# Designing an antibody against a GreA/GreB domain protein

How does an antibody grip a surface of strands where acidic and basic side chains lie among small hydrophobic patches? Polar groups that lose their water need new partners, while the nonpolar patches need a close fit. That is the problem posed by this target, a Bradyrhizobium protein containing the C-terminal domain of transcription elongation factor GreA/GreB.

Target sequence: MNTPDGHPIALPPVMLSEADRDRLYAIAISALTNSRRASSASNVLREISRAKIVPDDELPKNVVAVNSHVDVRDNVADTTRQVVLVMPDETSKQPNAVSVLSPLGAALIGLSEGHSVEWCSAIGEPSSVTVLRSTASSARSDRALHERD

Starting antibody Fv: VH: EVQLLESGGGLVQPGGSLRLSCAASGFTISDSEISWVRQAPGKGLEWVSSILRGGSSTYYADSVKGRFTISRDNSKNTLYLQMNSLRAEDTAVYYCARGAVFGGVTGGGLDVWGQGTTVTVSS VL: QAVLTQPASLSASPGASASLTCTLRSGVKLRFFGIYWYQQKPGSPPQYLLRYLSDSKKQQGSGVPSRFSGSKDASANAGILLISGLQSEDEADYYCMINDAYEQVFGGGTKLTVL

This is the structural model for those sequences.
């Protein structure tokens, strides 16, 4: 039997903007009927229920939000990835896009830089990730200039 | 053959500047996480700075933040460490080291080390 | 802040085994961290020996003999480097390291003497 949410007992604090709370709630509720996504959707809903919700302009820049560029360390594999957290329908728009409803995306959303989350996967293996850096989505203007070629 | 070769060390007065270079061969430097690690005379290893693969994300030890800048020139396959406002405690051999590659995925371990370049900060 | 503590020195006889410890002192549990081990001989850069996370997730460095092995002591929150069949060329400084967030945290090193 998997743990109910795949998260450790002691969870790091989570903060969400009002806009992210609302859109994450909507997509997570609709995903509960998808057997592949239901576990991650449940985890997202749990994180929303415990999150500190702030106005959009008060979300600290070092908190992982939708469209954030995130440097992530997988502590078990000891690998580092640079990812962009996106809504599920946007995963094909960028090569490093990660859905907020994926196991990794659900683990990262709302975390602050330096914080880690530990959980067990569906098959009971321990997993852990740490947010090394989180950057707001201003990289979009740089990407738009790059793509005009 | 994967190799790293440091250069640019020397004698400098406190408050001075140096730029260290780390030339990579046998692999593309932007595909790896790469670190600077230093060792003061008779002392242990101390992490200084890292740059992540593919991007410009950089990290620094608290002891060097604001004074040191790590950078990469992909056209020369070379890593740099710009050291400003040097202090006596920066005296060390400086190594560059490549993150471990496990099955083609870059890790945070340091599997290839250069020979080191010596920095001496003395009045 | 994570701190790795190693004994400053250790002596052992040729042909015997040496067990080098690396203790993580903090609220952080070592079970989620791979421990890296490095050997350094005088005048040379460090050389990667192995990484140990668990018996199912461990990596030996290229060319490193199997007499070098890693393990963990969970009750002591410590990593262990075991060197069996000690040879005179094993006399060196040994460092452990973990990746703690963006930091690469090294232990202070153990000088192994083979007498």
């Amino acid at each position: 039997m998997n743990t109910p949410d795949g998260h450790p007992i002691a969870l790091p604090p989570v903060m969400l903007s009002e806009a992210d709370r609302d859109r994450l709630y909507a997509i997570a509720i609709s995903a509960l009927t998808n057997s592949r996504r239901a576990s991650s959707a449940s985890n997202v809903l749990r994180e929303i229920s415990r999150a500190k919700i702030v106005p959009d302009d008060e979300l600290p820049k070092n908190v992982v939000a939708v469209n954030s560029h995130v440097d992530v360390r997988d502590n078990v594999a000891d690998t580092t990835r640079q990812v962009v957290l996106v809504m599920p329908d946007e995963t094909s728009k960028q090569p490093n896009a990660v859905s907020v409803l994926s196991p990794l995306g659900a683990a990262l959303i709302g975390l602050s830089e330096g914080h880690s989350v530990e959980w067990c996967s569906a098959i009971g293996e321990p997993s852990s990730v740490t947010v090394l850096r989180s950057t707001a989505s201003s990289a979009r203007s740089d990407r738009a200039l790059h793509e005009r070629d | 053959e994967v190799q790293l070769l440091e250069s640019g060390g020397g004698l400098v007065q406190p408050g001075g500047s140096l730029r260290l270079s780390c030339a990579a061969s046998g692999f593309t430097i932007s595909d790896s996480e790469i670190s600077w690690v230093r060792q003061a005379p008779g002392k242990g290893l101390e992490w200084v700075s890292s740059i992540l693969r593919g991007g410009s994300s950089t990290y620094y030890a608290d002891s060097v933040k604001g004074r040191f800048t790590i950078s990469r020139d992909n056209s020369k396959n070379t890593l740099y460490l710009q050291m400003n406002s040097l202090r006596a405690e920066d005296t060390a051999v400086y190594y560059c080291a490549r993150g471990a590659v496990f099955g083609g995925v870059t890790g945070g371990g340091l599997d290839v080390w250069g020979q080191g370049t010596t920095v001496t900060v003395s009045s | 802040q994570a701190v790795l503590t190693q004994p400053a020195s250790l002596s052992a006889s040729p042909g015997a085994s040496a067990s080098l410890t690396c203790t993580l002192r903090s609220g952080v549990k070592l079970r989620f961290f791979g421990i890296y081990w490095y050997q350094q001989k005088p005048g040379s850069p460090p050389q990667y020996l192995l990484r140990y996370l668990s018996d199912s997730k461990k990596q030996q460095g290229s060319g490193v003999p199997s007499r070098f092995s890693g393990s963990k002591d969970a009750s002591a929150n410590a990593g262990i480097l075991l060197i069996s069949g000690l040879q005179s060329e094993d006399e060196a400084d040994y460092y452990c390291m973990i990746n703690d967030a963006y930091e690469q945290v090294f232990g202070g090193g153990t000088k192994l003497t083979v007498l």

H: and L: mark the binder's heavy and light chains, each numbered sequentially, and unprefixed residues are the target's. All structures and outcomes are computed rather than measured, with each effect judged by comparing predicted interfaces.

At the start, CDR-H2 meets D71, Q82, L132 and R133, while H:E33 forms a salt bridge with R73. Both chains surround D78, and the light chain covers V76 and reaches P126. Each variant is built on the running best and compared with it.

## H:Y59D/L:L53I

True or false: H:Y59D/L:L53I strengthens binding? False; predicted binding is far weaker.

H:Y59 hydrogen-bonds to D71 and rests against L132 and R133, while L:L53 lies on V76. The variant cannot be placed reliably, so its contacts are unknown. Losing the ring and putting a negative charge near D71 are plausible costs.

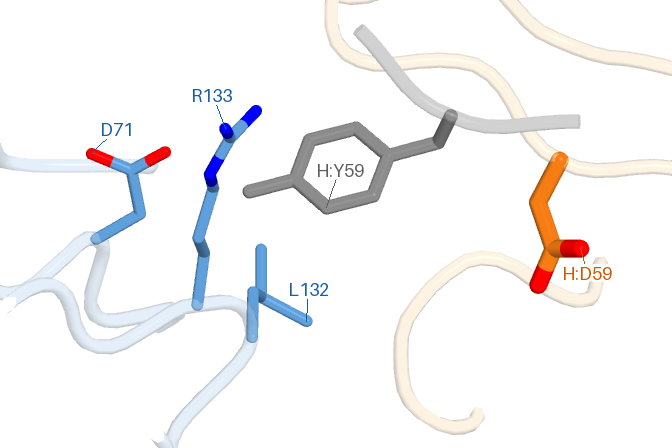
H:Y59D beside D71, L132 and R133, with the old side chain gray, the new one orange and target residues blue. In every panel, a dashed line is a polar contact in that particular model; the discussion ignores those that don't recur across predictions.

## L:R51K/L:K57Y

After L:R51K/L:K57Y, does binding go down? Yes, it is predicted to fall sharply.

Lysine keeps the hydrogen bond from framework residue L:R51 to the V76 backbone, and tyrosine touches V76 as L:K57 does. The losses appear elsewhere: H:L52 leaves T80, and H:T58 and H:Y59 lose their hydrogen bonds to R133 and D71, respectively. The light-chain changes may alter how the heavy chain sits.

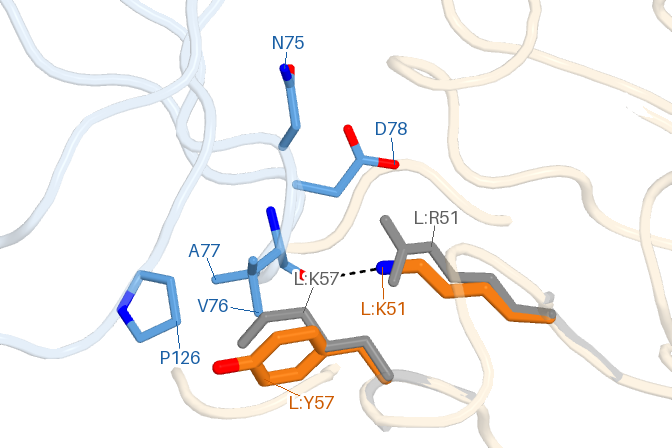
L:R51K/L:K57Y near V76 and D78, with the old binder laid onto the new pose.

## H:S57R/H:V105Y/L:Y36K

What is the verdict on H:S57R/H:V105Y/L:Y36K? Unfavorable: much weaker modelled binding.

Beforehand, H:S57 hydrogen-bonds to D71 and Q82, H:V105 contacts T79, and L:Y36 both touches and hydrogen-bonds to D78. No dependable arrangement emerges afterward. Positive charges near aspartates look attractive, but they may not replace well-positioned hydroxyls.

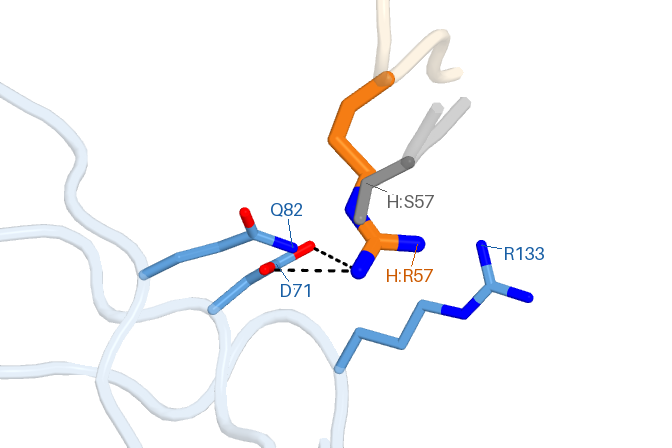
H:S57R with D71, Q82 and R133.

## L:F32H/L:F33Y

Does L:F32H/L:F33Y improve binding, or is it a liability? It is a predicted liability.

In CDR-L1, histidine trades the packing of L:F32 against E118, P126 and S128 for a hydrogen bond to E118. L:Y33 settles against N75, which phenylalanine only grazes, and L:R51 gains contact with D78. These gains apparently fail to repay the lost packing.

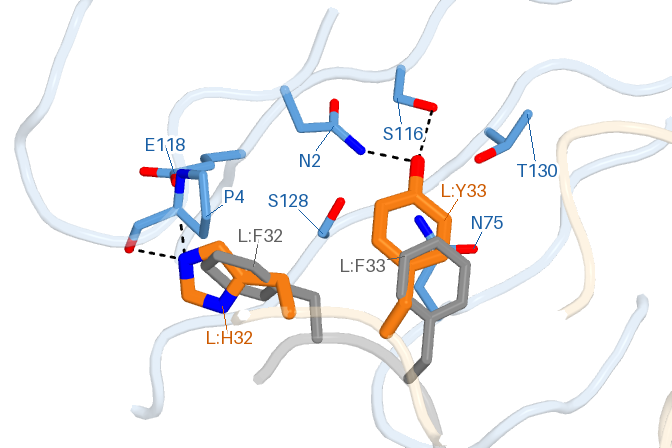
L:F32H/L:F33Y with N75, E118 and S128.

## H:L52T/H:T106A/L:F32H

Does H:L52T/H:T106A/L:F32H strengthen binding? No, computed binding is far weaker.

H:L52 lies against D71 and T80, H:T106 skims D78 through T80, and L:F32 covers the P126 patch. The variant has no trustworthy pose. Making two hydrophobic contact residues more polar could be responsible.

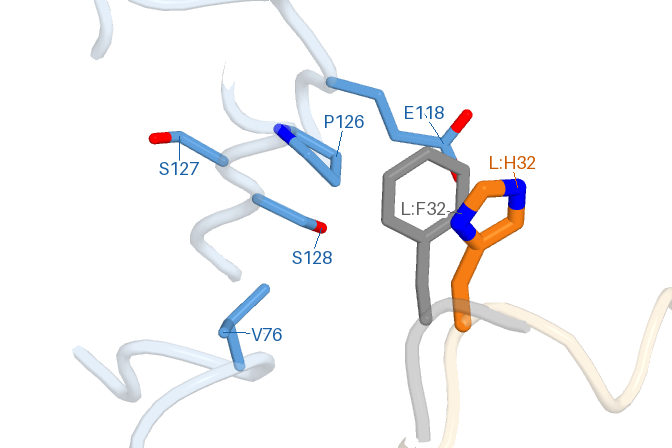
L:F32H near E118, P126 and S128, with the variant laid onto the earlier design's pose.

## H:E33G/H:Y59R/L:Y36R

True or false: H:E33G/H:Y59R/L:Y36R tightens binding? False; the prediction is much weaker binding.

Glycine cannot make the H:E33 salt bridge to R73, and the arginines replace tyrosines that hydrogen-bond to D71 and D78. The new contacts are uncertain, but disturbing several polar anchors together probably asks too much.

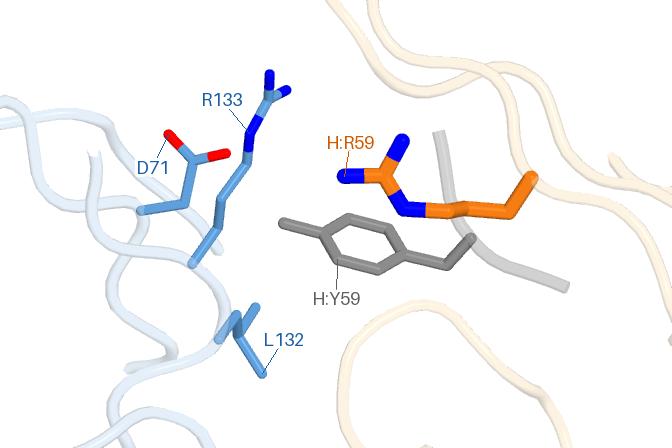
H:Y59R with D71, L132 and R133.

## H:G107Y/H:G108T/L:N99K

Does binding drop after H:G107Y/H:G108T/L:N99K? Yes, predicted binding drops steeply.

In CDR-H3, H:G107 brushes D78 and T79, and H:G108 hydrogen-bonds to D78 backbone to backbone. L:N99 contacts R73 and hydrogen-bonds to D78. With no reliable structure for the variant, crowding in the loop and repulsion between lysine and R73 remain guesses.

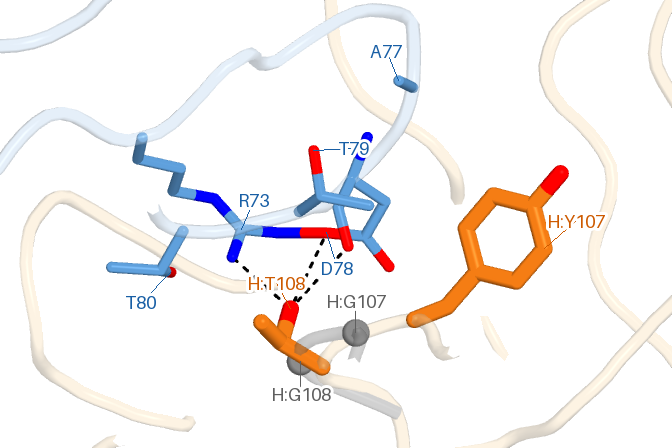
H:G107Y/H:G108T with R73, D78 and T79.

## H:V105T/L:G34H

What is the verdict on H:V105T/L:G34H? Favorable: stronger predicted binding, and this becomes the running best.

L:G34 hardly reaches N75, whereas histidine lies against D78 and hydrogen-bonds to the V76 backbone, a bond that L:R51 gives up. Threonine at H:105 loosens valine's contact with T79. Histidine filling unused space is the likelier benefit, although neither substitution is tested alone.

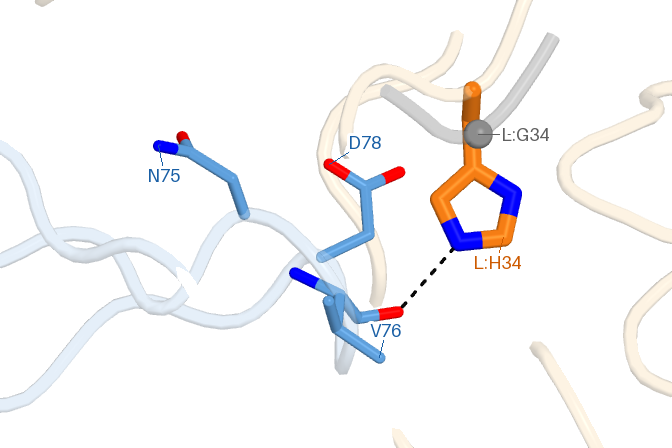
L:G34H with N75, V76 and D78.

## H:Y59R/L:L53I

Is H:Y59R/L:L53I an improvement or a liability? A severe liability for modelled binding.

Isoleucine preserves the V76 contact, but arginine finds no lasting partner in place of tyrosine's D71, L132 and R133. The binder shifts, and H:T58 loses its backbone hydrogen bond to R133. This suggests that the tyrosine helps seat CDR-H2.

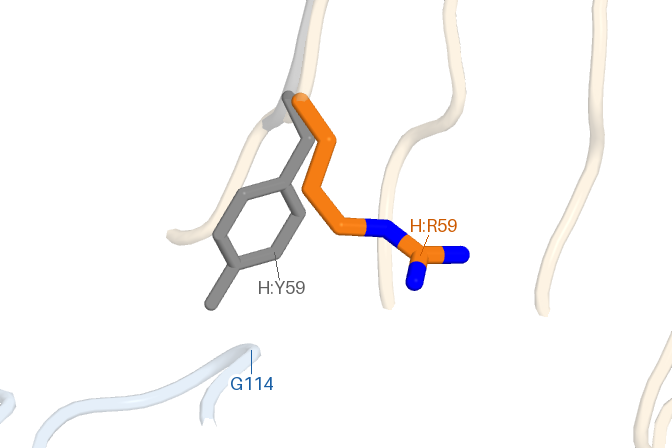
H:Y59R and G114, with the old binder laid onto the new pose.

## H:G55T/H:T106A/L:N99H

Does H:G55T/H:T106A/L:N99H strengthen binding? Yes, in the prediction, and all three substitutions carry forward.

Where H:G55 has no stable contact, threonine touches and hydrogen-bonds to Q82. H:106 stays peripheral. Histidine at L:99 remains against R73 but loses asparagine's hydrogen bond to D78. Meanwhile, L:F32 gains I9 and W119 and exchanges packing on S128 for a backbone hydrogen bond. The benefit may thus be partly indirect.

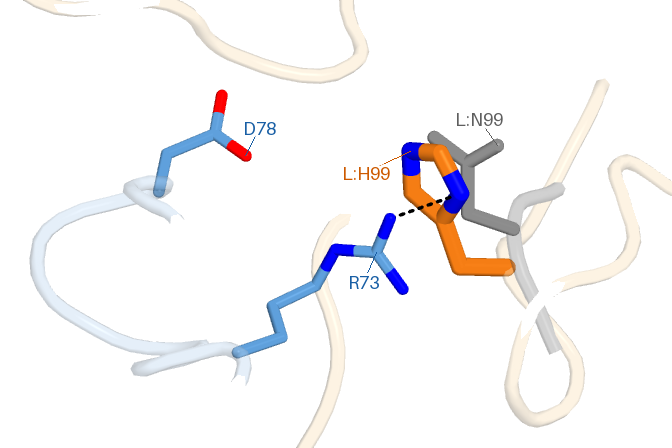
L:N99H with R73 and D78.

## H:G107Y/H:L110I/L:L53F

True or false: H:G107Y/H:L110I/L:L53F improves binding? False; computed binding is far weaker.

Tyrosine at H:107 only skims the target, much as glycine does, and H:110 has no steady contact either way. Phenylalanine at L:53 reaches P126 as well as V76. However, L:F32 loses W119 and its S128 hydrogen bond, and L:R51 loses the salt bridge to D78 that it makes in the running best. The added bulk may displace useful neighbors.

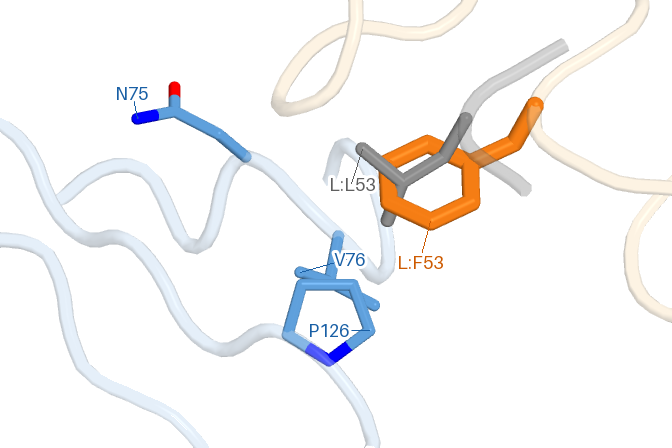
L:L53F with N75, V76 and P126.

## H:G107Y/L:A101G

After H:G107Y/L:A101G, does binding go down? Yes, it is predicted to weaken.

The tyrosine again makes only glancing contact. L:A101 touches G114 and forms a backbone hydrogen bond to R73, and glycine keeps neither, perhaps because it loosens CDR-L3. L:F32 also moves onto V76 and S128, losing I9, W119 and its hydrogen bond.

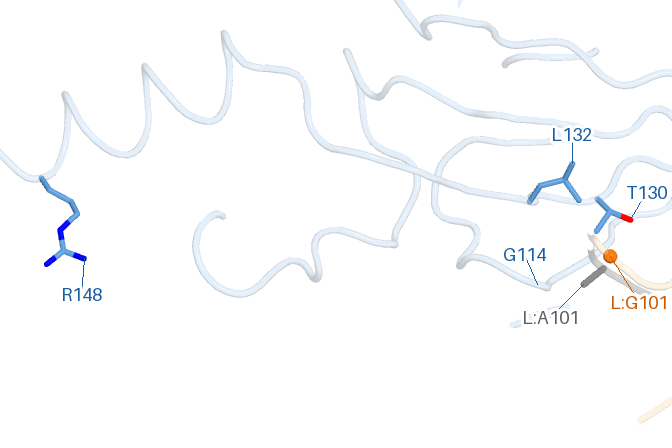
L:A101G with G114, T130 and L132.

## H:F102V/H:G108T/L:Y102A

What is the verdict on H:F102V/H:G108T/L:Y102A? Favorable: modelled binding strengthens, giving a new running best.

By now H:G108 only grazes D78. Threonine nestles against it and hydrogen-bonds through both backbone and side chain. The two aromatics scarcely touch the target, and their smaller replacements contribute little contact. Threonine plausibly drives the gain, so the earlier poor result with H:G108T may reflect its companions or its surroundings.

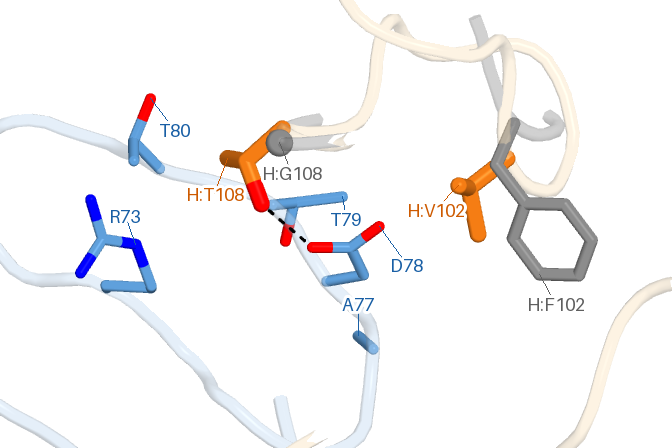
H:G108T/H:F102V with A77, D78 and T79.

## H:T55S/L:H99L

Does H:T55S/L:H99L help, or is it a liability? It is a liability, with weaker predicted binding.

Serine hydrogen-bonds to Q82 where threonine now packs, and leucine touches R73 as histidine does. Elsewhere, H:L52 gains T80, L:R31 trades P126 for a salt bridge to E118, and L:F32 loses W119 and its S128 hydrogen bond. These mixed changes do not clearly explain the decline.

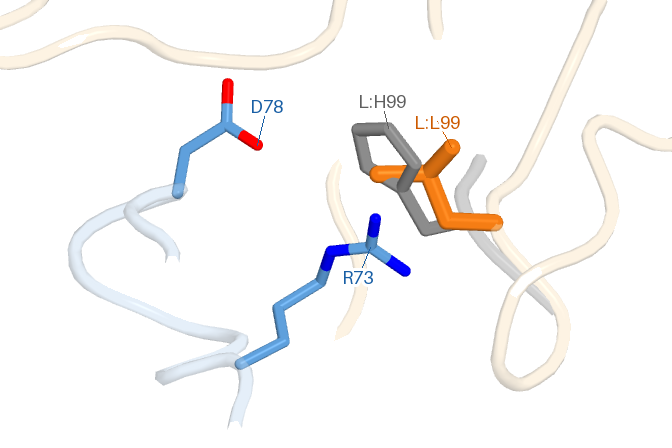
L:H99L with R73 and D78.

## What this target wants from a binder

The overall best combines H:G55T/H:F102V/H:V105T/H:T106A/H:G108T with L:G34H/L:N99H/L:Y102A. It is predicted to bind far better than the start, with a confidently modelled interface.

Final sequence: VH: EVQLLESGGGLVQPGGSLRLSCAASGFTISDSEISWVRQAPGKGLEWVSSILRGTSSTYYADSVKGRFTISRDNSKNTLYLQMNSLRAEDTAVYYCARGAVVGGTAGTGLDVWGQGTTVTVSS VL: QAVLTQPASLSASPGASASLTCTLRSGVKLRFFHIYWYQQKPGSPPQYLLRYLSDSKKQQGSGVPSRFSGSKDASANAGILLISGLQSEDEADYYCMIHDAAEQVFGGGTKLTVL

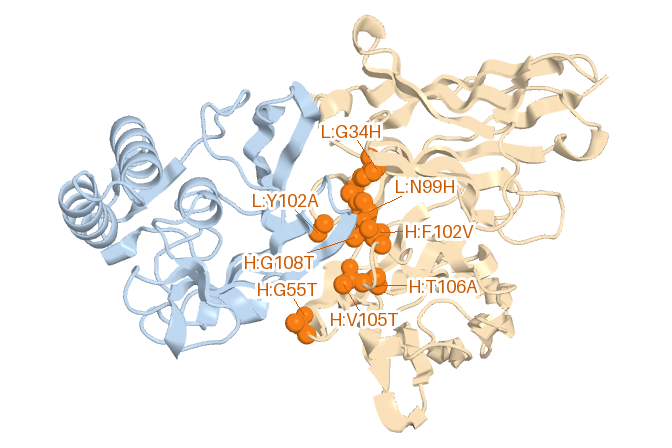
The final complex, with the target pale blue, the binder pale orange and side chains that differ from the start as orange spheres.

Substitutions always come in groups here, so individual preferences are inferences. The predictions favor surrounding D78 with hydroxyls from H:T108 and L:Y36 and a salt bridge from L:R51. Next to these, L:H34 bonds to the V76 backbone while L:L53 and L:K57 cover that valine. Around D71, Q82 and R133, they favor tyrosine at H:59, leucine at H:52 and small polar residues, H:S57 and H:T55. Phenylalanine suits L:32 against W119 and P126, while L:H99 and L:A101 serve R73.

The predictions disfavor variants that put charged residues in place of neutral hydrogen-bonding ones, make L:32 polar, or place tyrosine at H:107. They favor modest side chains at the glycine positions H:55, H:108 and L:34, where new contacts can form while the main anchors stay in place.